# Fitting a minibinder to outer membrane protein W

A site built from strands and loops poses two chemical problems: its backbone groups need hydrogen-bond partners, and its oily side chains need cover that fits. Here an 88-residue minibinder meets such a site on outer membrane protein W from Gammaproteobacteria. Every structure and binding outcome below is computed, not measured.

Target sequence: MLKNNTQLGLTFGYMVTDNIGVELLAATPFRHKVTLAGQDIATVHQLPPTLMAQYYFGDKQDKLRPYLGVGVNYTTFFDEKFNDYGKSAGLSNLDLKDSWGVAAQAGMDYNLDEHWMLNMSVWWMNIETKTRFDVAGGPSQSIDTRLDPFVFMFGAGYRF

Starting binder: DGHIRAGPPPPGGPPPFFDLEMNILSALTFVRLREAKRNGEDLEEVKREIIRELIPIMRQYLREAPPYMHARIVREFTELIEEVRAVQ

A model of the two together, with the target as the first chain:
């Protein structure tokens, strides 16, 4: 599974107090397809590290610990390119600029024991990028692209 | 206390590059219209052909996108069609 096409959500967290934490999202790069009329014309890779400040409700010994968070997203894009179909249509020089934005999250930990937990969360990230490309027979293009994803995550965690 | 969490990201959501895809479609459309004018083609017939091609593309987006995107998809395609009609 992890050998061929690994997409893994990984976060690192630290509790500053019993109720206040910080969390860094360090997911593996996301690979996106850009399509025209259902046909793939480009690929873009995206790495959106996100740093959150969180408030955890309840007590640290509670079985269920919901939390809310706000933070900052930084997104970088790489390996953006048109495929052969896109190039045959006259498209070239795809470039997406880095983005800074705000982020919000809601989640909960289900504590299995003092070390292990299950976690689920939803994240919203403001991601806007200036996108550029060239068209044969036309002017170079520049457009603001708004992604603003909702990301649903679930997994396991270890508290140390 | 520190902690580490890991899990697979959820499967995909709405088309993340809709704005870029619409801009690409628009750019290609206006290149074609400029070529039609340069070549002395019947511009009104080329417009009709372009609009006829845009409708199934819009339908494809509507089939694939979640319902909350549908108004935006219709709006963007309507705006493009009106821009095509306005070319002189």
């Amino acid at each position: 599974m992890l050998k061929n096409n690994t997409q893994l959500g990984l976060t690192f967290g630290y509790m500053v107090t019993d109720n206040i934490g910080v969390e860094l999202l360090a997911a593996t790069p996301f690979r996106h397809k850009v399509t025209l009329a259902g046909q793939d014309i480009a690929t873009v890779h995206q790495l959106p590290p996100t740093l959150m400040a969180q408030y955890y409700f309840g007590d640290k010994q509670d079985k269920l610990r919901p939390y809310l968070g706000v933070g900052v997203n930084y997104t970088t894009f790489f390996d953006e390119k048109f495929n052969d179909y896109g190039k045959s249509a006259g498209l070239s020089n795809l470039d997406l600029k880095d983005s800074w934005g705000v982020a919000a999250q809601a989640g909960m930990d289900y504590n299995l024991d003092e070390h292990w937990m299950l976690n689920m969360s939803v994240w919203w990230m403001n991601i806007e990028t200036k996108t550029r490309f060239d068209v044969a027979g036309g002017p170079s293009q520049s457009i603001d692209t708004r992604l603003d994803p909702f990301v649903f995550m679930f997994g396991a965690g270890y508290r140390f | 206390d520190g902690h580490i969490r890991a899990g697979p990201p959820p499967p995909g959501g709405p088309p993340p590059f809709f704005d870029l895809e619409m801009n690409i479609l628009s750019a290609l459309t206006f290149v074609r219209l400029r070529e039609a004018k340069r070549n002395g083609e019947d511009l009104e017939e080329v417009k009709r052909e372009i609009i006829r091609e845009l409708i199934p593309i819009m339908r494809q987006y509507l089939r694939e996108a979640p319902p909350y995107m549908h108004a935006r998809i219709v709006r963007e395609f309507t705006e493009l069609i009106e821009e095509v009609r306005a070319v002189q």

The binder's first strand pairs with target strands, while its first helix lies against target V34, L91, F133 and their neighbors. Each design alters the best design so far, initially this one. Target residues are labeled as such; all others are the binder's.

## P16->A + L20->N

Loop residue P16 rests on target H32, and L20, in the first helix, packs against target V34, T131 and F133. From what the model says, these swaps likely weaken binding greatly. No reliable pose emerges, and both are dropped. A polar amide may suit leucine's oily niche poorly, though losing the rigid proline could also matter.

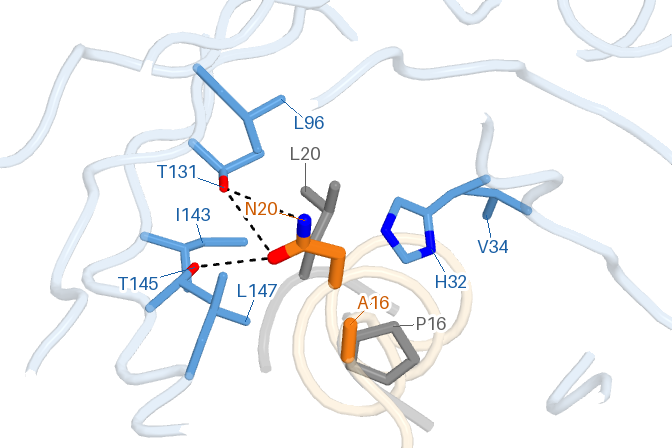
P16->A + L20->N near target H32, V34 and T131, with old side chains gray, new ones orange and target residues blue. Throughout, dashed lines are the polar contacts of just the one model drawn; some don't hold up in repeat predictions, and the text doesn't count them.

## F17->W + L20->R

F17, also in the first helix, sits among target H32, V34, V44, L96 and L147, while L20 covers the adjacent patch. Scored against the target, this variant shows a large loss in predicted affinity. It cannot be placed confidently and is discarded. Burying arginine's charge is a plausible cost, but the indole's effect cannot be separated from it.

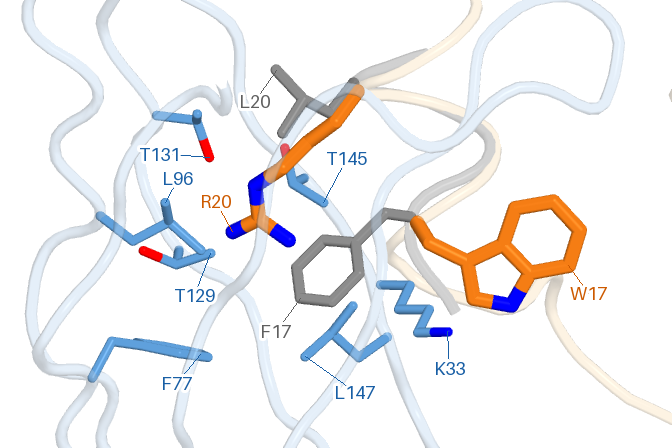
F17->W + L20->R, overlaid on the earlier pose, near target L96, T131 and L147.

## N23->V + L28->A

Farther along that helix, N23 touches target F133 and I143, and L28 touches target L91. Predicted binding falls sharply. The pose is uncertain, and neither swap stays. Valine's branching is unfavorable in helices and alanine offers less nonpolar surface, so either could be responsible.

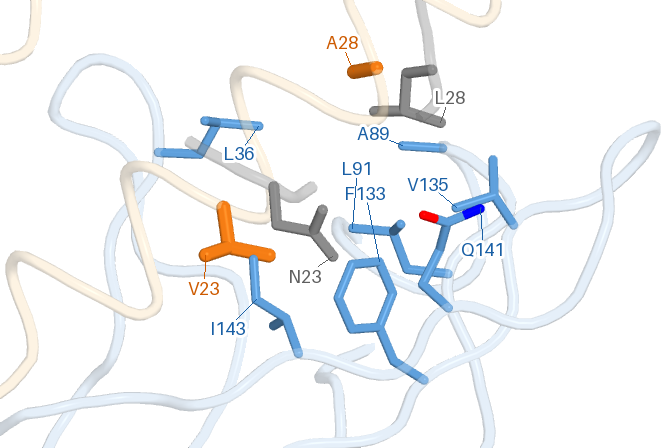
N23->V + L28->A near target L91, F133 and I143.

## P9->I + V31->T

P9, in a loop, touches target Q7; helical V31 meets target V135 and G137. This mutant is expected to bind about as well as the best design so far, and is not kept. Unlike proline, I9 has a backbone NH, and it pairs with target Q7 while packing against target F30, V151 and M153. However, T31 retains only target V135, and P10 leaves target F152. Gains and losses may cancel.

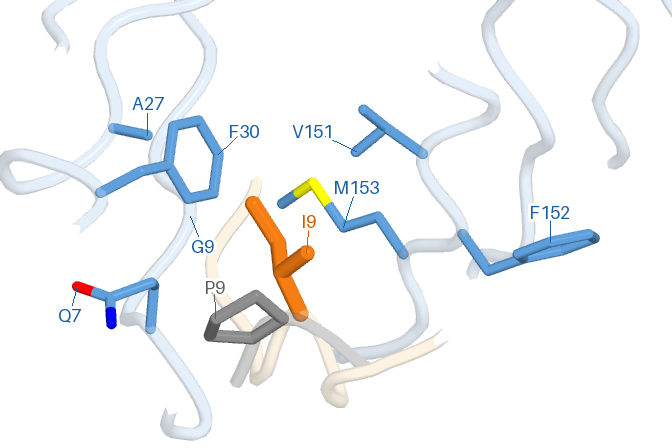
P9->I near target Q7, F30, V151 and M153.

## E21->N + V31->F

Helical E21 packs against target V34 and T35, hydrogen-bonding to the latter's backbone and side chain. V31 lies against target V135 and G137. Should these swaps be adopted, the model expects the target to be held far more weakly. They yield no dependable pose and are set aside. Asparagine may be too short to reach target T35, or phenylalanine too bulky for valine's place.

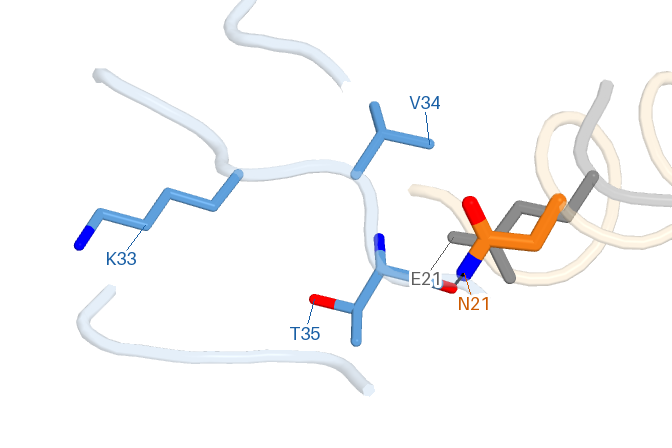
E21->N near target K33, V34 and T35.

## P10->M + Q60->L

P10, in the second strand, packs against target F152, while Q60, in the second helix, grazes target G38. The model says these swaps likely enhance binding, making this the best design so far. M10 pairs with the backbone of target F152, and G12 now pairs with target F150. L60 only brushes target A37 and G38. Freeing a backbone NH probably extends the strand pairing, although neither swap is tested alone.

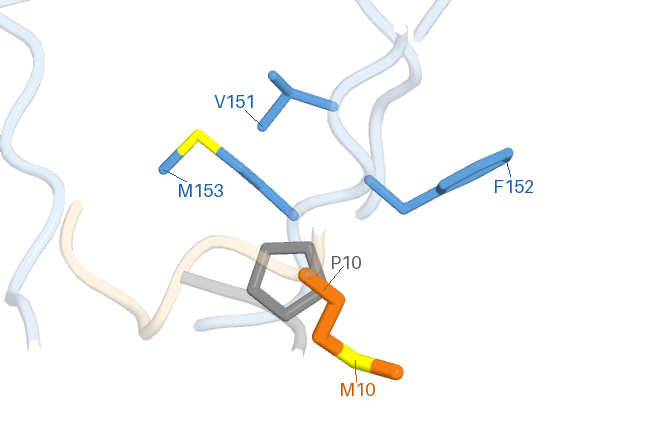
P10->M near target V151, F152 and M153.

## F17->K + R34->Y

F17 occupies the largely nonpolar pocket around target V34, V44 and L96, and R34, in the first helix, hydrogen-bonds to the backbone of target G137. This variant scores a large loss in predicted affinity and goes no further. K17 merely skims target K33 and T35, Y34 finds no lasting partner, and L20 and N23 lose target F133. Emptying the pocket for the sake of a charged side chain may unseat the helix.

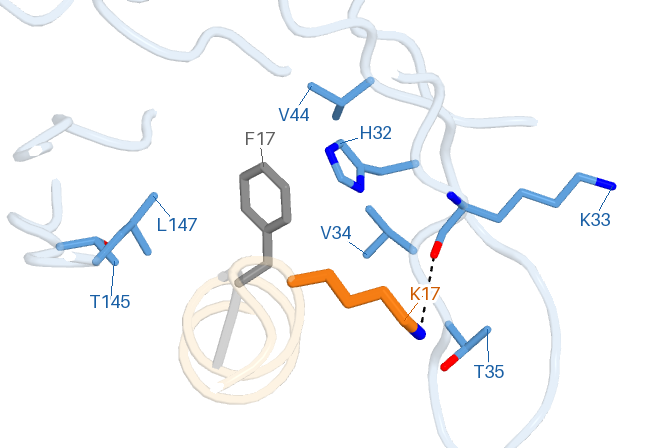
F17->K near target H32, K33, V34 and V44.

## N23->R + R34->K

N23 lies against target F133 and I143, and R34 bonds to the backbone of target G137. The computed change in binding is an increase, so both swaps carry forward. R23 keeps asparagine's contacts, adds target Q141 and hydrogen-bonds to the backbone of target S142, while K34 preserves the bond to target G137. Arginine seems the likelier contributor: its long stem can cover nonpolar surface while its tip reaches a carbonyl.

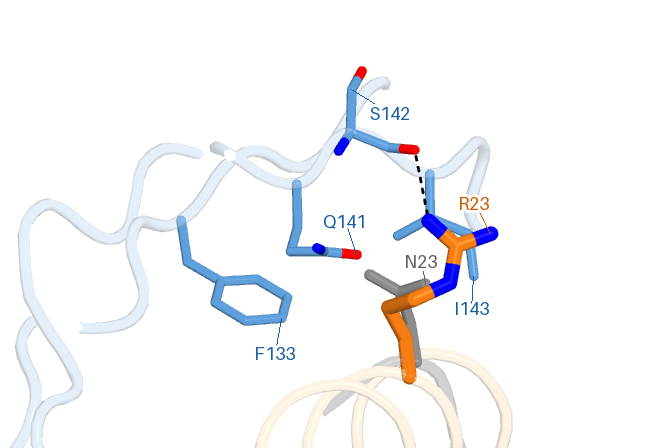
N23->R near target F133, Q141, S142 and I143.

## P11->E + F17->W

P11, in the second strand, makes only glancing contact with target F150 and V151; F17 sits against target H32, V34, V44 and L96. The mutant should, by prediction, bind more avidly, and it becomes the best design so far. E11 pairs with the backbone of target K3, hydrogen-bonds to target N5 and H32, and packs against target F30 and P149. W17 keeps the pocket, reaches target T145 and L147, and also bonds to target H32.

Both swaps may contribute. Since tryptophan fits here, L20->R becomes the stronger suspect in the earlier F17->W + L20->R design.

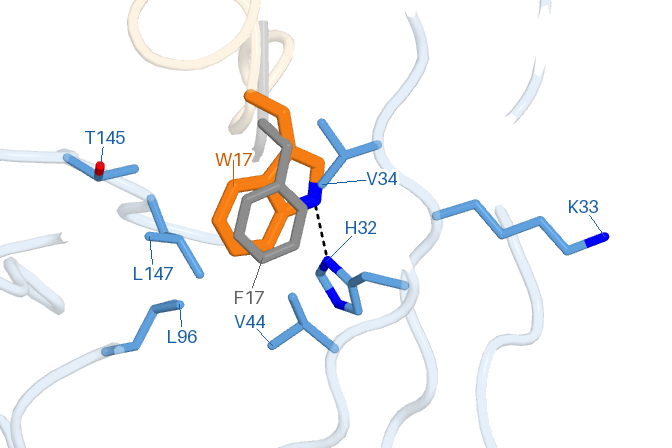
F17->W among target H32, V34, V44, L96 and L147.

## E11->D + P16->Q

E11 links target K3, N5 and H32, while P16 now rests on target L147. With these swaps adopted, the target is predicted to be held more weakly, so E11 and P16 remain. D11 loses the hydrogen bonds and M10 slips from target L2 and K3, although Q16 keeps target L147 and adds target P149. Aspartate has glutamate's charge with one carbon less, which suggests that reach matters.

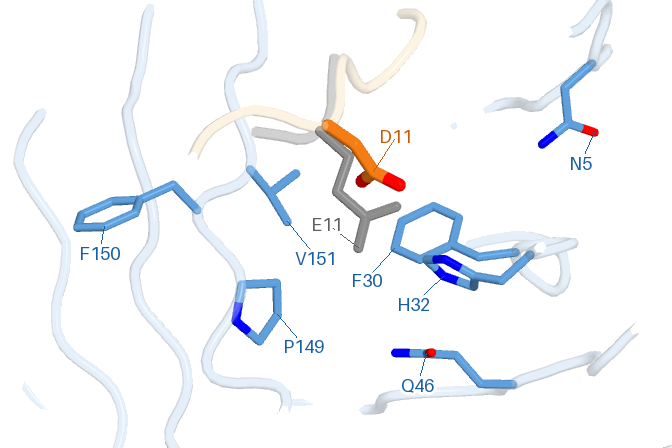
E11->D near target N5, F30, H32 and P149.

## E21->D + I57->L

E21 hydrogen-bonds to target T35, and I57, in the second helix, touches target A37. According to the model, the pair likely diminishes binding, and it is dropped. L57 still meets target A37, but D21 trades its bonds for packing against target L36, and W17 loses its bond to target H32. As with asparagine here, a shorter side chain is the probable difficulty.

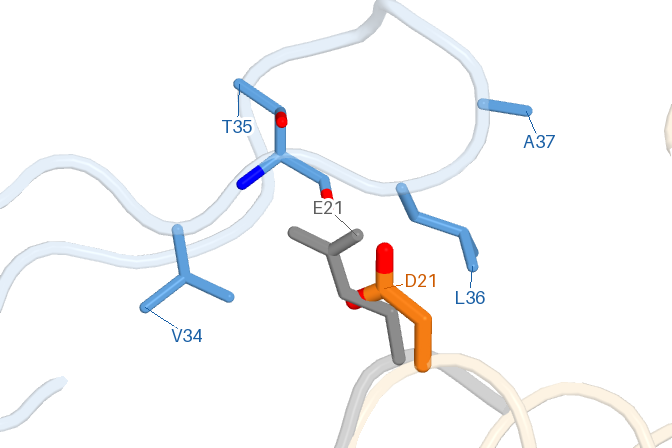
E21->D near target V34, T35 and L36.

## P8->V + R23->Y

Loop residue P8 sits loosely beside target F152, M153 and F154. R23 spans target F133, Q141 and I143 and bonds to the backbone of target S142. The variant registers a large loss in computed affinity and is not retained. V8 gains backbone pairing with target F154, and Y23 keeps the packing while bonding to target Q141 instead of S142. M10 loses target L2 and K3. These contacts do not readily explain so large a drop.

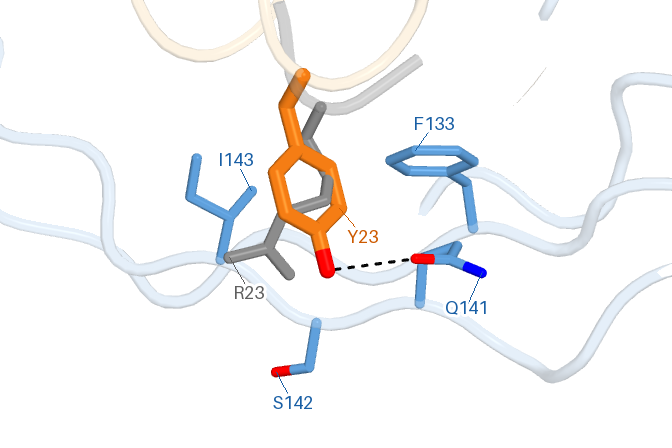
R23->Y near target F133, Q141, S142 and I143.

## P8->V + R23->E

The same loosely placed P8 changes, along with R23, the partner of target S142. Predicted binding decreases, and both swaps are left behind. V8 again pairs with target F154, while E23 touches only target F133 and I143; a carboxylate cannot donate a hydrogen bond to a carbonyl. With V8 common to both designs, glutamate appears less costly than tyrosine, but valine's own effect remains unknown.

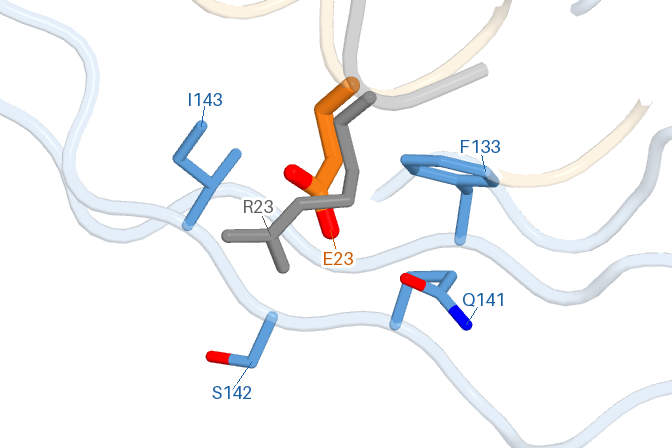
R23->E near target F133, Q141, S142 and I143.

## M10->P + F30->M

M10 pairs with target F152 and packs against target L2, K3 and N4. The binder's F30, in the first helix, has no persistent target contact. This mutant is expected to bind less avidly than the best design so far, which stands. P10 touches target V151 and M153 but loses the backbone pairing, and M30 stays out of contact. That supports the value of a backbone NH at position 10, though M30 could affect the binder's own fold.

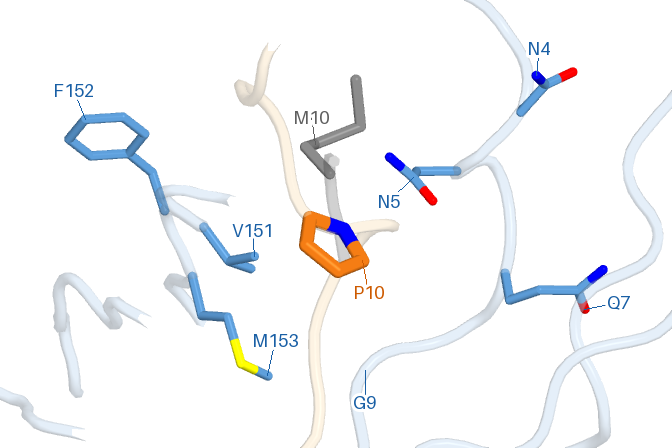
M10->P near target N4, V151, F152 and M153.

## I4->T + W17->Y

I4, in the first strand, packs against target F12 and F160 and pairs with target Y158. W17 fills its pocket and bonds to target H32. If these swaps are adopted, the target should be held about equally tightly in the model, so they are not carried forward. T4 loses target F160 but gains a bond to the backbone of target T11. Y17 reproduces tryptophan's contacts, suggesting that either polar aromatic can serve.

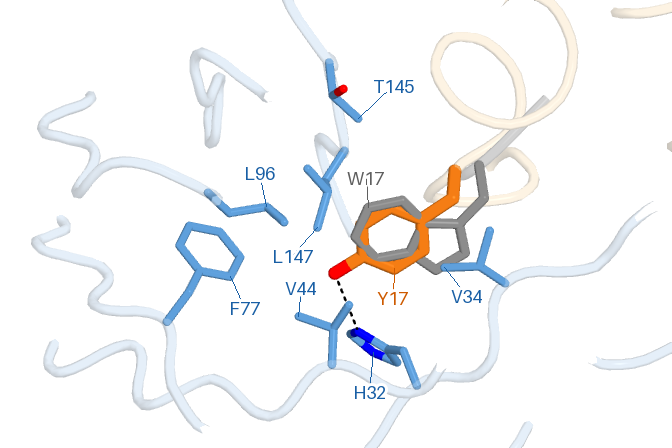
W17->Y among target H32, V34, V44, L96 and L147.

## The resulting design

The best design overall carries P10->M + P11->E + F17->W + N23->R + R34->K + Q60->L. Its modelled interface is confident, and its predicted binding is far better than the starting binder's.

Final binder: DGHIRAGPPMEGGPPPWFDLEMRILSALTFVRLKEAKRNGEDLEEVKREIIRELIPIMRLYLREAPPYMHARIVREFTELIEEVRAVQ

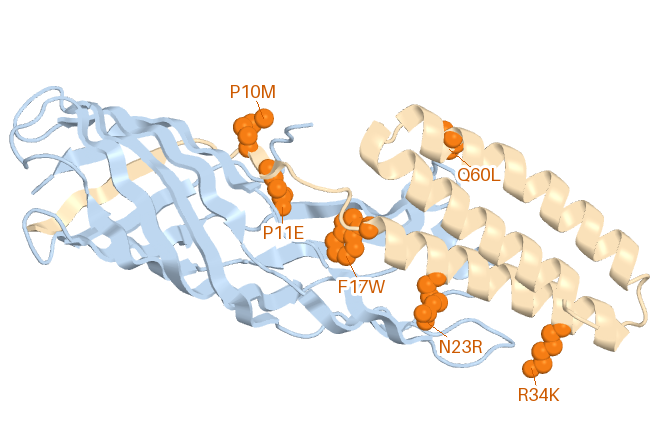
The final complex, with the target pale blue, the binder pale orange and side chains that differ from the start as orange spheres.

## What this target wants

The predictions favor backbone pairing along the binder's first seven residues, extended through positions 10 to 12, with no proline at 10 or 11. R5 forms salt bridges to target E23 and D109, though it is never varied. Glutamates at 11 and 21 appear to supply the reach needed for target N5, H32 and T35.

On the first helix, they favor an aromatic at 17, with tryptophan or tyrosine able to bond to target H32, and leucine at 20. I24 and L28 cover target L91. Arginine at 23 and lysine or arginine at 34 reach the target's backbone.

They disfavor designs with lysine at 17, polar or charged residues at 20, shorter side chains at 11 or 21, or valine, tyrosine or glutamate at 23. Because every swap is tested with a partner, these preferences remain inferences.